User: The target is an enamine/imine deaminase with this sequence: MAKSFDPSDLWSPFGAFSQAVIVGEGKTIYLKGQVSLGPDGEVVGEGDMAAQVAQVLKNISCVLDAMGGRMSDIVSLQQFTSDIQAFMRCAEIRSRFFDAPYPVTTTLEISSLYDARLLVEITAIAEIPVSRFVMPDAALEKHQ

The starting design is a 92-residue minibinder: SLNITADEVIRAFEEAAKGKFTMSEDDAKELIDLLKKTEGYSREKKQNIFVEHLMGILMEDVGVDPSAMDGKELQSLIDMMKRQFSAVMKYI

Folding the sequences together gives this model.
């Protein structure tokens, strides 16, 4: 089971992140960076950072659910946004998907994503406990 | 339920900031709405959400730039935001 760690000689966290996460013996999953696309590939929440953050986190949850994972299994997030000020104001929305202990995070403002209508991309790494991990069946992909 | 006014939020901010910053009425109302949305959370979770959201407000509307701060300055800013949170919570 992954464990969070905040050294006492380091600056104090001011949000939903940990200074370090120590992974255990679980299954490590690298997720593709998720953007605000719905199931049919449409942009959800054009011009709306809050809607896009919610959709991105739902997409991450969808990938994890397929393997017996949960958002609490996330150990690392890289968060890329074209509007850092708006993204920081989405703390409540993000908090709906996370509780302590938190993943490590990197948050960056960038000039744009590959489609300028997309405002945020989040790349997650998770460790799913062996007791819950489910190897995805190739047949599951036929439903997409 | 939530009994704080925008003027009280602004005064709490100005006191916590020791007069260095001011807050608009719209930003104060935004924080009041945030407190309503987080009413069911633990105090620690409410604080984390409030502080992160307030940082976004300070960056956009007040012009605070955390990337231009050293660690001591950043910790001072975090402490100020926590002081505002504590002041606002006495109305709940």
């Amino acid at each position: 089971m992954a464990k969070s760690f905040d050294p006492s000689d380091l600056w104090s966290p001011f949000g939903a992140f940990s200074q370090a996460v120590i992974v255990g013996e679980g299954k490590t999953i690298y997720l593709k960076g998720q953007v605000s696309l719905g199931p049919d590939g449409e942009v959800v929440g054009e011009g709306d950072m809050a809607a896009q953050v919610a959709q991105v986190l739902k997409n991450i949850s969808c990938v994890l659910d397929a393997m017996g994972g949960r958002m609490s299994d996330i150990v690392s997030l890289q968060q890329f946004t074209s509007d850092i000020q708006a993204f920081m104001r989405c703390a409540e929305i993000r908090s709906r998907f996370f509780d302590a202990p938190y993943p490590v995070t990197t948050t960056l403002e960038i000039s744009s994503l590959y489609d300028a209508r997309l405002l945020v991309e989040i790349t997650a790494i998770a460790e799913i406990p062996v007791s819950r991990f489910v190897m995805p069946d190739a047949a599951l992909e036929k439903h997409q | 339920s939530l009994n704080i006014t925008a003027d009280e939020v602004i005064r709490a901010f100005e006191e916590a900031a020791k007069g260095k910053f001011t807050m608009s009425e719209d930003d104060a109302k935004e924080l009041i709405d945030l407190l309503k949305k987080t009413e069911g959370y633990s105090r620690e979770k409410k604080q984390n959400i409030f502080v992160e959201h307030l940082m976004g407000i300070l960056m956009e509307d007040v012009g605070v730039d955390p990337s231009a701060m050293d660690g001591k300055e950043l910790q001072s800013l975090i402490d100020m935001m926590k002081r505002q949170f504590s002041a606002v919570m006495k109305y709940i």

Where do they meet?

Model: Mostly along the binder's third helix, which lies against a helical stretch of the target carrying Q85, M88, R89, A91, E92 and S95. The binder's second helix also reaches R89 and E92, while its fourth meets a target loop bearing S12 and F14. All structures and outcomes here reflect a computed picture of the interface, and none is measured in a laboratory.

User: What does the swap V51N do in the binder's third helix?

Model: V51N is predicted to be advantageous and is carried forward. Valine only rests against the target's F14, whereas asparagine keeps that contact and adds a hydrogen bond to the F14 backbone. The binder's E52 and M55 also gain contacts with this loop, so the amide may help seat the helix there.

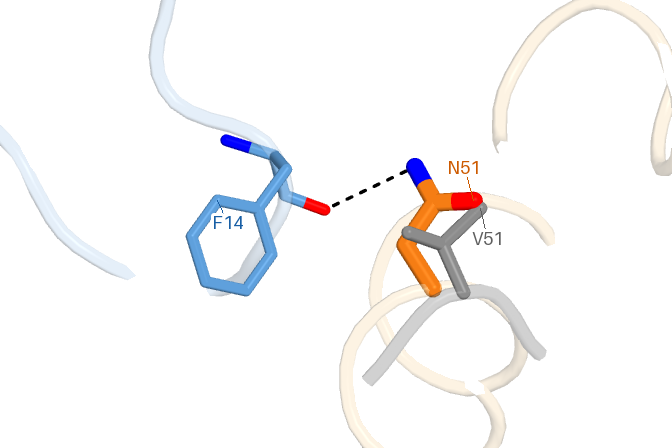
V51N beside the target's F14, with the old side chain gray, the new one orange and target residues blue. Only one of the repeated predictions is pictured each time, with dashes for its possible hydrogen bonds; the text goes by what most predictions agree on, which may be fewer bonds.

User: What about I57Y together with K82Q?

Model: The pair is predicted to be strongly damaging and is dropped. Binder position 57 only grazes the target's R89 either way, and position 82 loses its faint touch on S12 and P13. Elsewhere, the binder's M59 loses a backbone hydrogen bond to Q85, and its I78 leaves W11. Neither swap can be blamed alone.

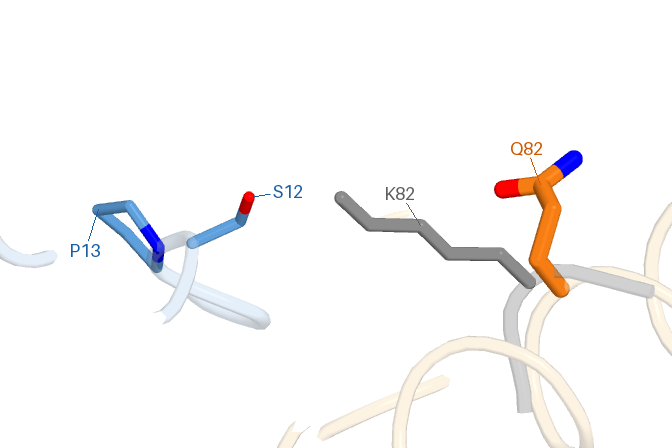
K82Q near the target's S12 and P13.

User: And K46L with G56A?

Model: This variant is predicted to be advantageous, so both swaps join N51 in the best design so far. Position 46 has no stable target contact before or after. Glycine 56 hardly reaches the target, but alanine nestles against M88 and R89 and bonds to Q85 through its backbone. A methyl group plausibly fills a small gap and steadies the helix, though the two swaps are not separated here.

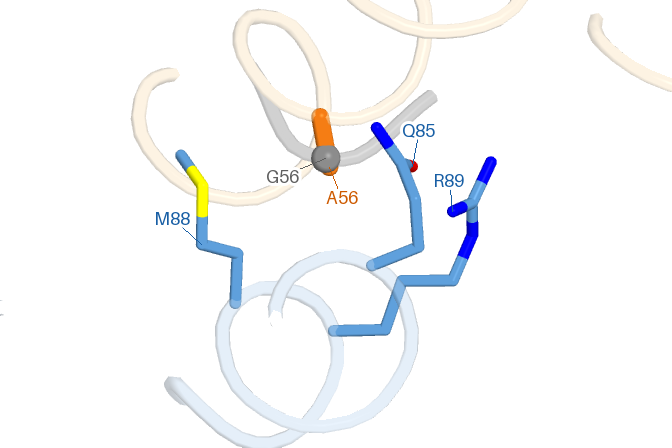
G56A with the target's Q85, M88 and R89.

User: How does E52M fare?

Model: It is predicted to be advantageous, and M52 is kept. Glutamate, midway along the third helix, forms a salt bridge with the target's R94 and a hydrogen bond to the A16 backbone. Methionine gives up both and lies against F14, M88 and A91 together. Covering this nonpolar patch seems worth more than those polar links.

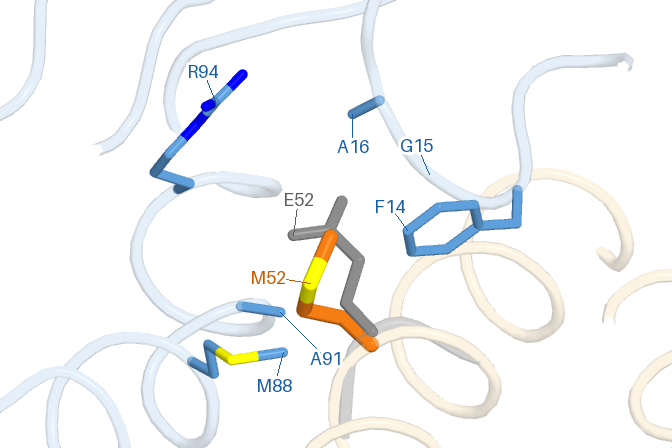
E52M among the target's F14, M88, A91 and R94.

User: What happens with M59V?

Model: The swap is predicted to be damaging, so M59 stays. Methionine reaches the target's M88, while valine merely brushes Q85. The shorter, branched side chain probably cannot span the distance to the nonpolar surface.

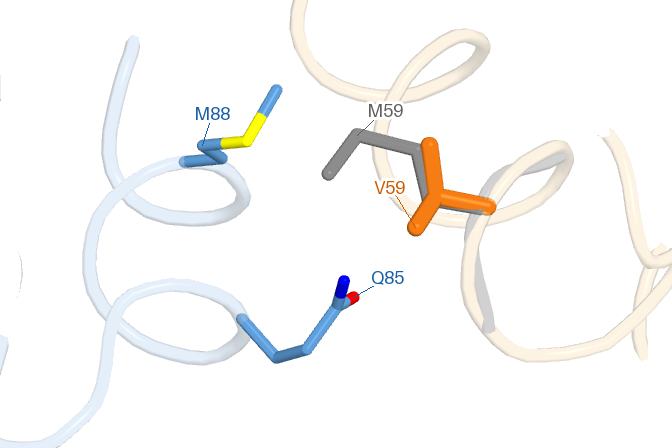
M59V beside the target's Q85 and M88.

User: What does reversing a charge with E60K do?

Model: E60K is predicted to be tolerated, with no real change, and is not adopted. Lysine still leans on the target's Q85 but loses glutamate's salt bridge to R89. That bridge appears dispensable, perhaps because the binder's E30 also pairs with R89.

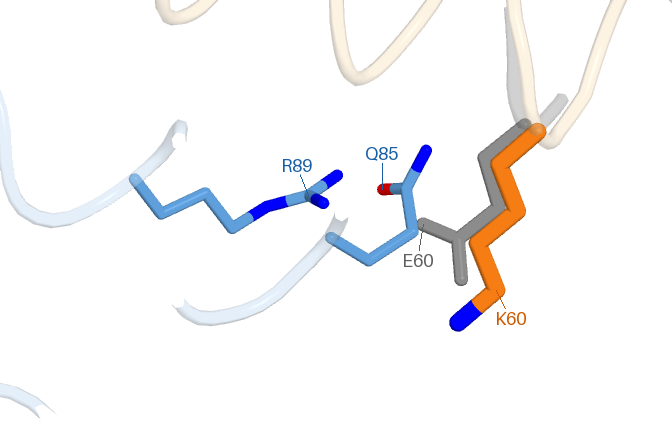
E60K with the target's Q85 and R89.

User: And I49Y?

Model: This one is predicted to be severely damaging. Isoleucine sits on the target's A91, E92 and S95. Tyrosine leaves E92 and extends to A16, R94 and Y102, while the binder's T38 and Y41 lose their hold on E92. The ring touches more residues, but its bulk probably shifts the surrounding interface.

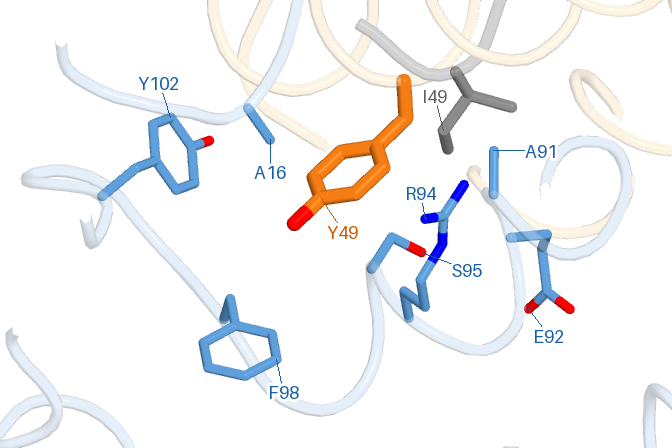
I49Y among the target's A16, A91, E92, R94, S95 and Y102.

User: What if N51V and A56G restore two starting residues?

Model: Together they are predicted to be strongly damaging. Valine cannot make asparagine's hydrogen bond to the target's F14 backbone, and glycine loses the close fit with Q85, M88 and R89. L46 remains and does not compensate, but how the loss divides between the two reversions is unresolved.

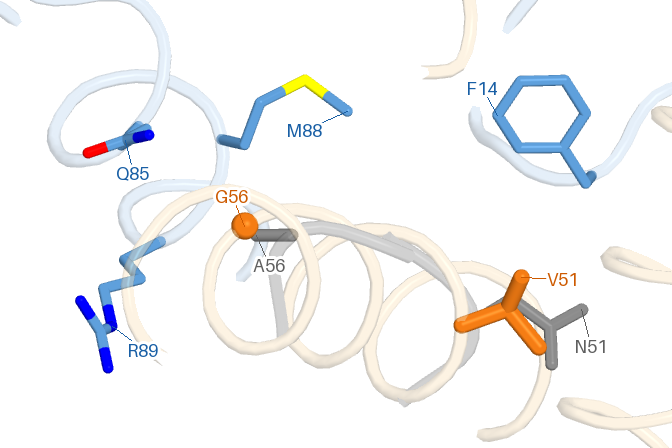
A56G and N51V with the target's F14, Q85, M88 and R89.

User: How about L74V, in the binder's fourth helix?

Model: L74V is predicted to be damaging. Both side chains touch the target's W11, so the contacts do not explain the result. Valine's shorter reach or lower helix propensity might contribute.

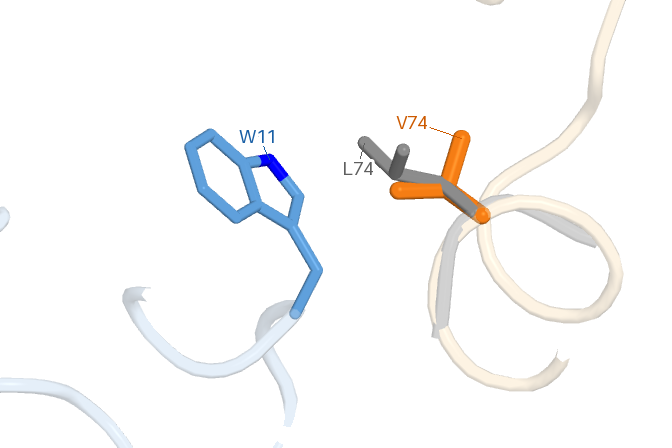
L74V beside the target's W11.

User: What does M52Q do?

Model: Glutamine here is predicted to be highly damaging. It keeps the target's A91 and hydrogen-bonds to the M88 backbone, but loses methionine's packing against F14 and M88. The binder's N51 and A56 also lose their hydrogen bonds to the target. A polar amide of similar length seems a poor substitute on this greasy patch.

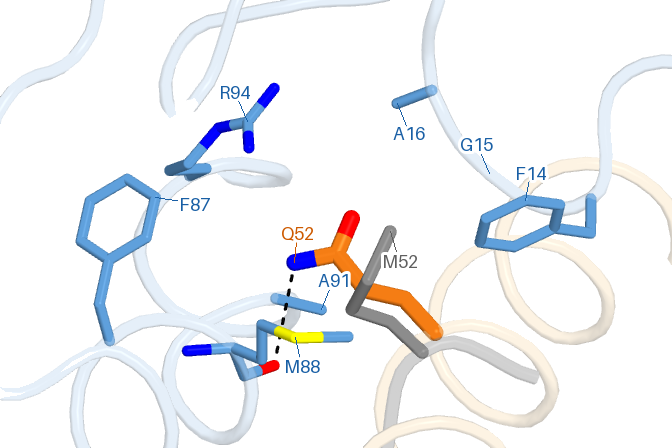
M52Q among the target's F14, M88 and A91.

User: And A56Y?

Model: A56Y is predicted to be very damaging. Tyrosine contacts the target's Q85 and hydrogen-bonds to R89, but alanine's contact with M88 disappears, as does that of the binder's M52. The space probably suits a methyl group, and a ring may wedge the helices apart.

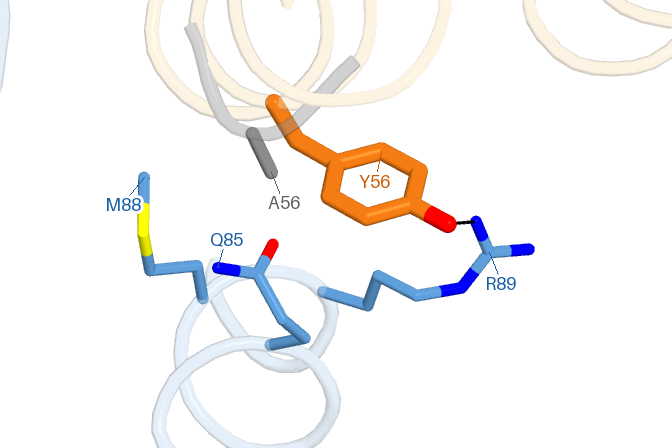
A56Y with the target's Q85, M88 and R89.

User: What comes of combining M52E and Q75N?

Model: The combination is predicted to be strongly damaging. Glutamate regains its links to the target's R94 and A16 but gives up M88. In the fourth helix, asparagine keeps the bond to the target's S12 backbone and touches W11, yet loses the bond to the serine side chain. The result agrees with the earlier preference for methionine over glutamate, although Q75N may share the cost.

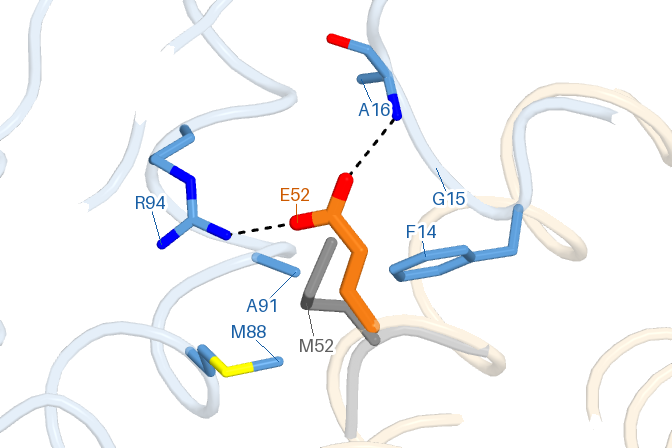
M52E among the target's F14, A16, M88, A91 and R94.

User: How does I78S turn out?

Model: It is predicted to be damaging. Isoleucine lies against both W11 and F14 in the target loop. Serine keeps F14 and bonds to the S12 backbone, but loses W11, and the binder's N51 and M52 no longer pack against F14. These aromatic rings apparently favor a larger nonpolar partner.

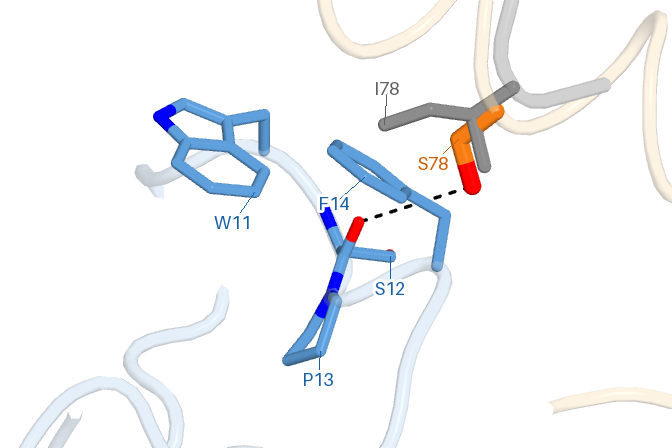
I78S beside the target's W11, S12, P13 and F14.

User: What about M52V?

Model: Valine is predicted to be tolerated, faring about the same, so the best design so far keeps methionine. Both touch the target's F14, M88 and A91, which suggests that covering this trio matters more than side-chain length.

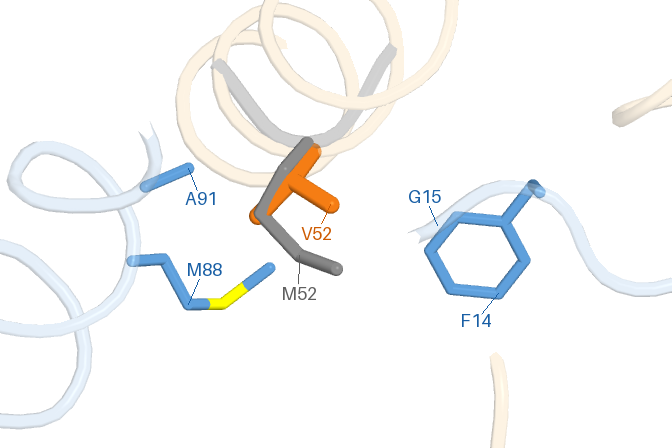
M52V with the target's F14, G15, M88 and A91.

User: And Y41H, in the loop before the binder's third helix?

Model: This swap is predicted to be tolerated, making little difference, and Y41 stays. Like tyrosine, histidine rests against the target's E92 and hydrogen-bonds to it. Either polar ring seems able to do that job.

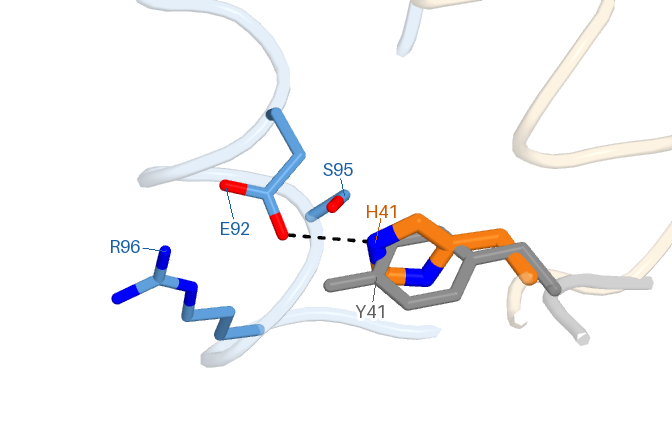
Y41H near the target's E92, S95 and R96.

User: What happens with M52L?

Model: M52L is predicted to be damaging. Leucine keeps the target's M88 and A91 but loses F14, and the binder's N51 loses its bond to the F14 backbone. Since valine retains all three contacts, shape seems to matter here alongside nonpolar character.

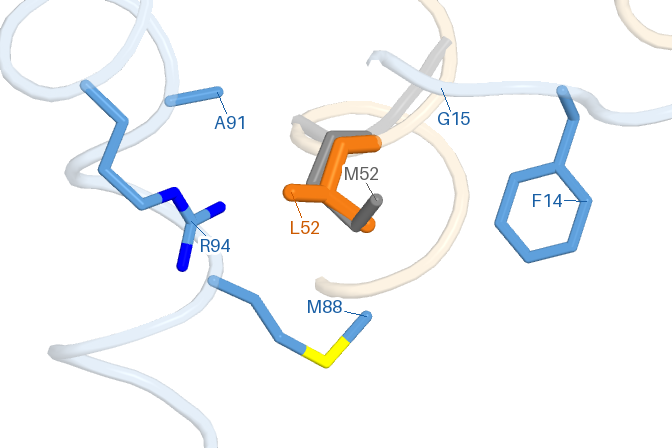
M52L among the target's F14, M88 and A91.

User: How does N51W fare?

Model: Tryptophan is predicted to be tolerated, with no clear gain or loss, and is not kept. It still touches the target's F14 but lacks asparagine's backbone hydrogen bond. Its broad ring may compensate in a way valine cannot, or a new bond from the binder's K82 to the target's S12 may help.

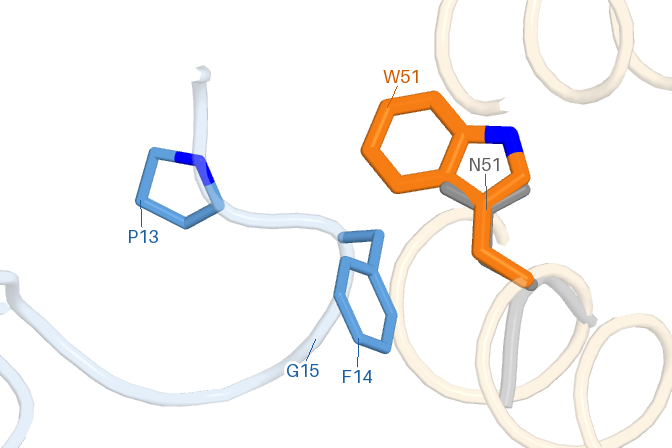
N51W beside the target's P13, F14 and G15.

User: Which design is best overall?

Model: The one carrying K46L, V51N, E52M and G56A. It is predicted to be far better than the start, and its interface is modelled with confidence. Its sequence is: SLNITADEVIRAFEEAAKGKFTMSEDDAKELIDLLKKTEGYSREKLQNIFNMHLMAILMEDVGVDPSAMDGKELQSLIDMMKRQFSAVMKYI

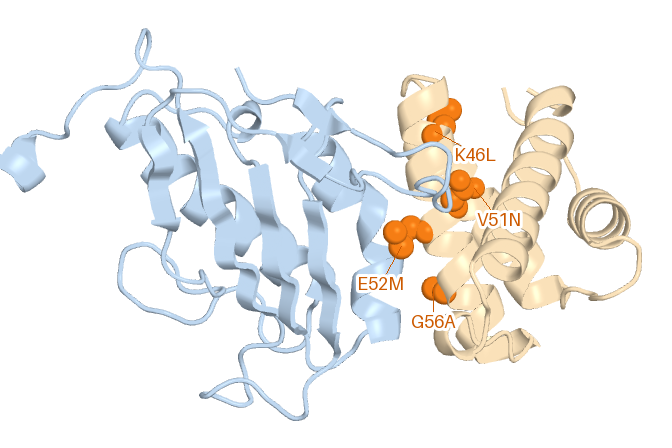
The whole final complex, with the target pale blue, the binder pale orange and side chains that differ from the start as orange spheres.

User: So what does this target want from a binder?

Model: The predictions favor well-fitted nonpolar packing on the target's M88 and A91 and on its loop residues W11 and F14. On the binder's third helix, that means methionine or valine at 52, a small alanine at 56, methionine's reach at 59 and isoleucine rather than tyrosine at 49. Position 51 suits asparagine, which bonds to the loop backbone, though tryptophan does about as well. On the fourth helix, L74 and I78 are favored against the aromatic loop.

The polar edges look more forgiving: binder position 41 accepts tyrosine or histidine opposite the target's E92, and position 60 can lose its salt bridge. The predictions argue against tyrosine's bulk at 49 or 56, against glutamate, glutamine or leucine at 52, and against the smaller residues tried at 59, 74 and 78. In these variants, a new hydrogen bond does not repay lost nonpolar packing.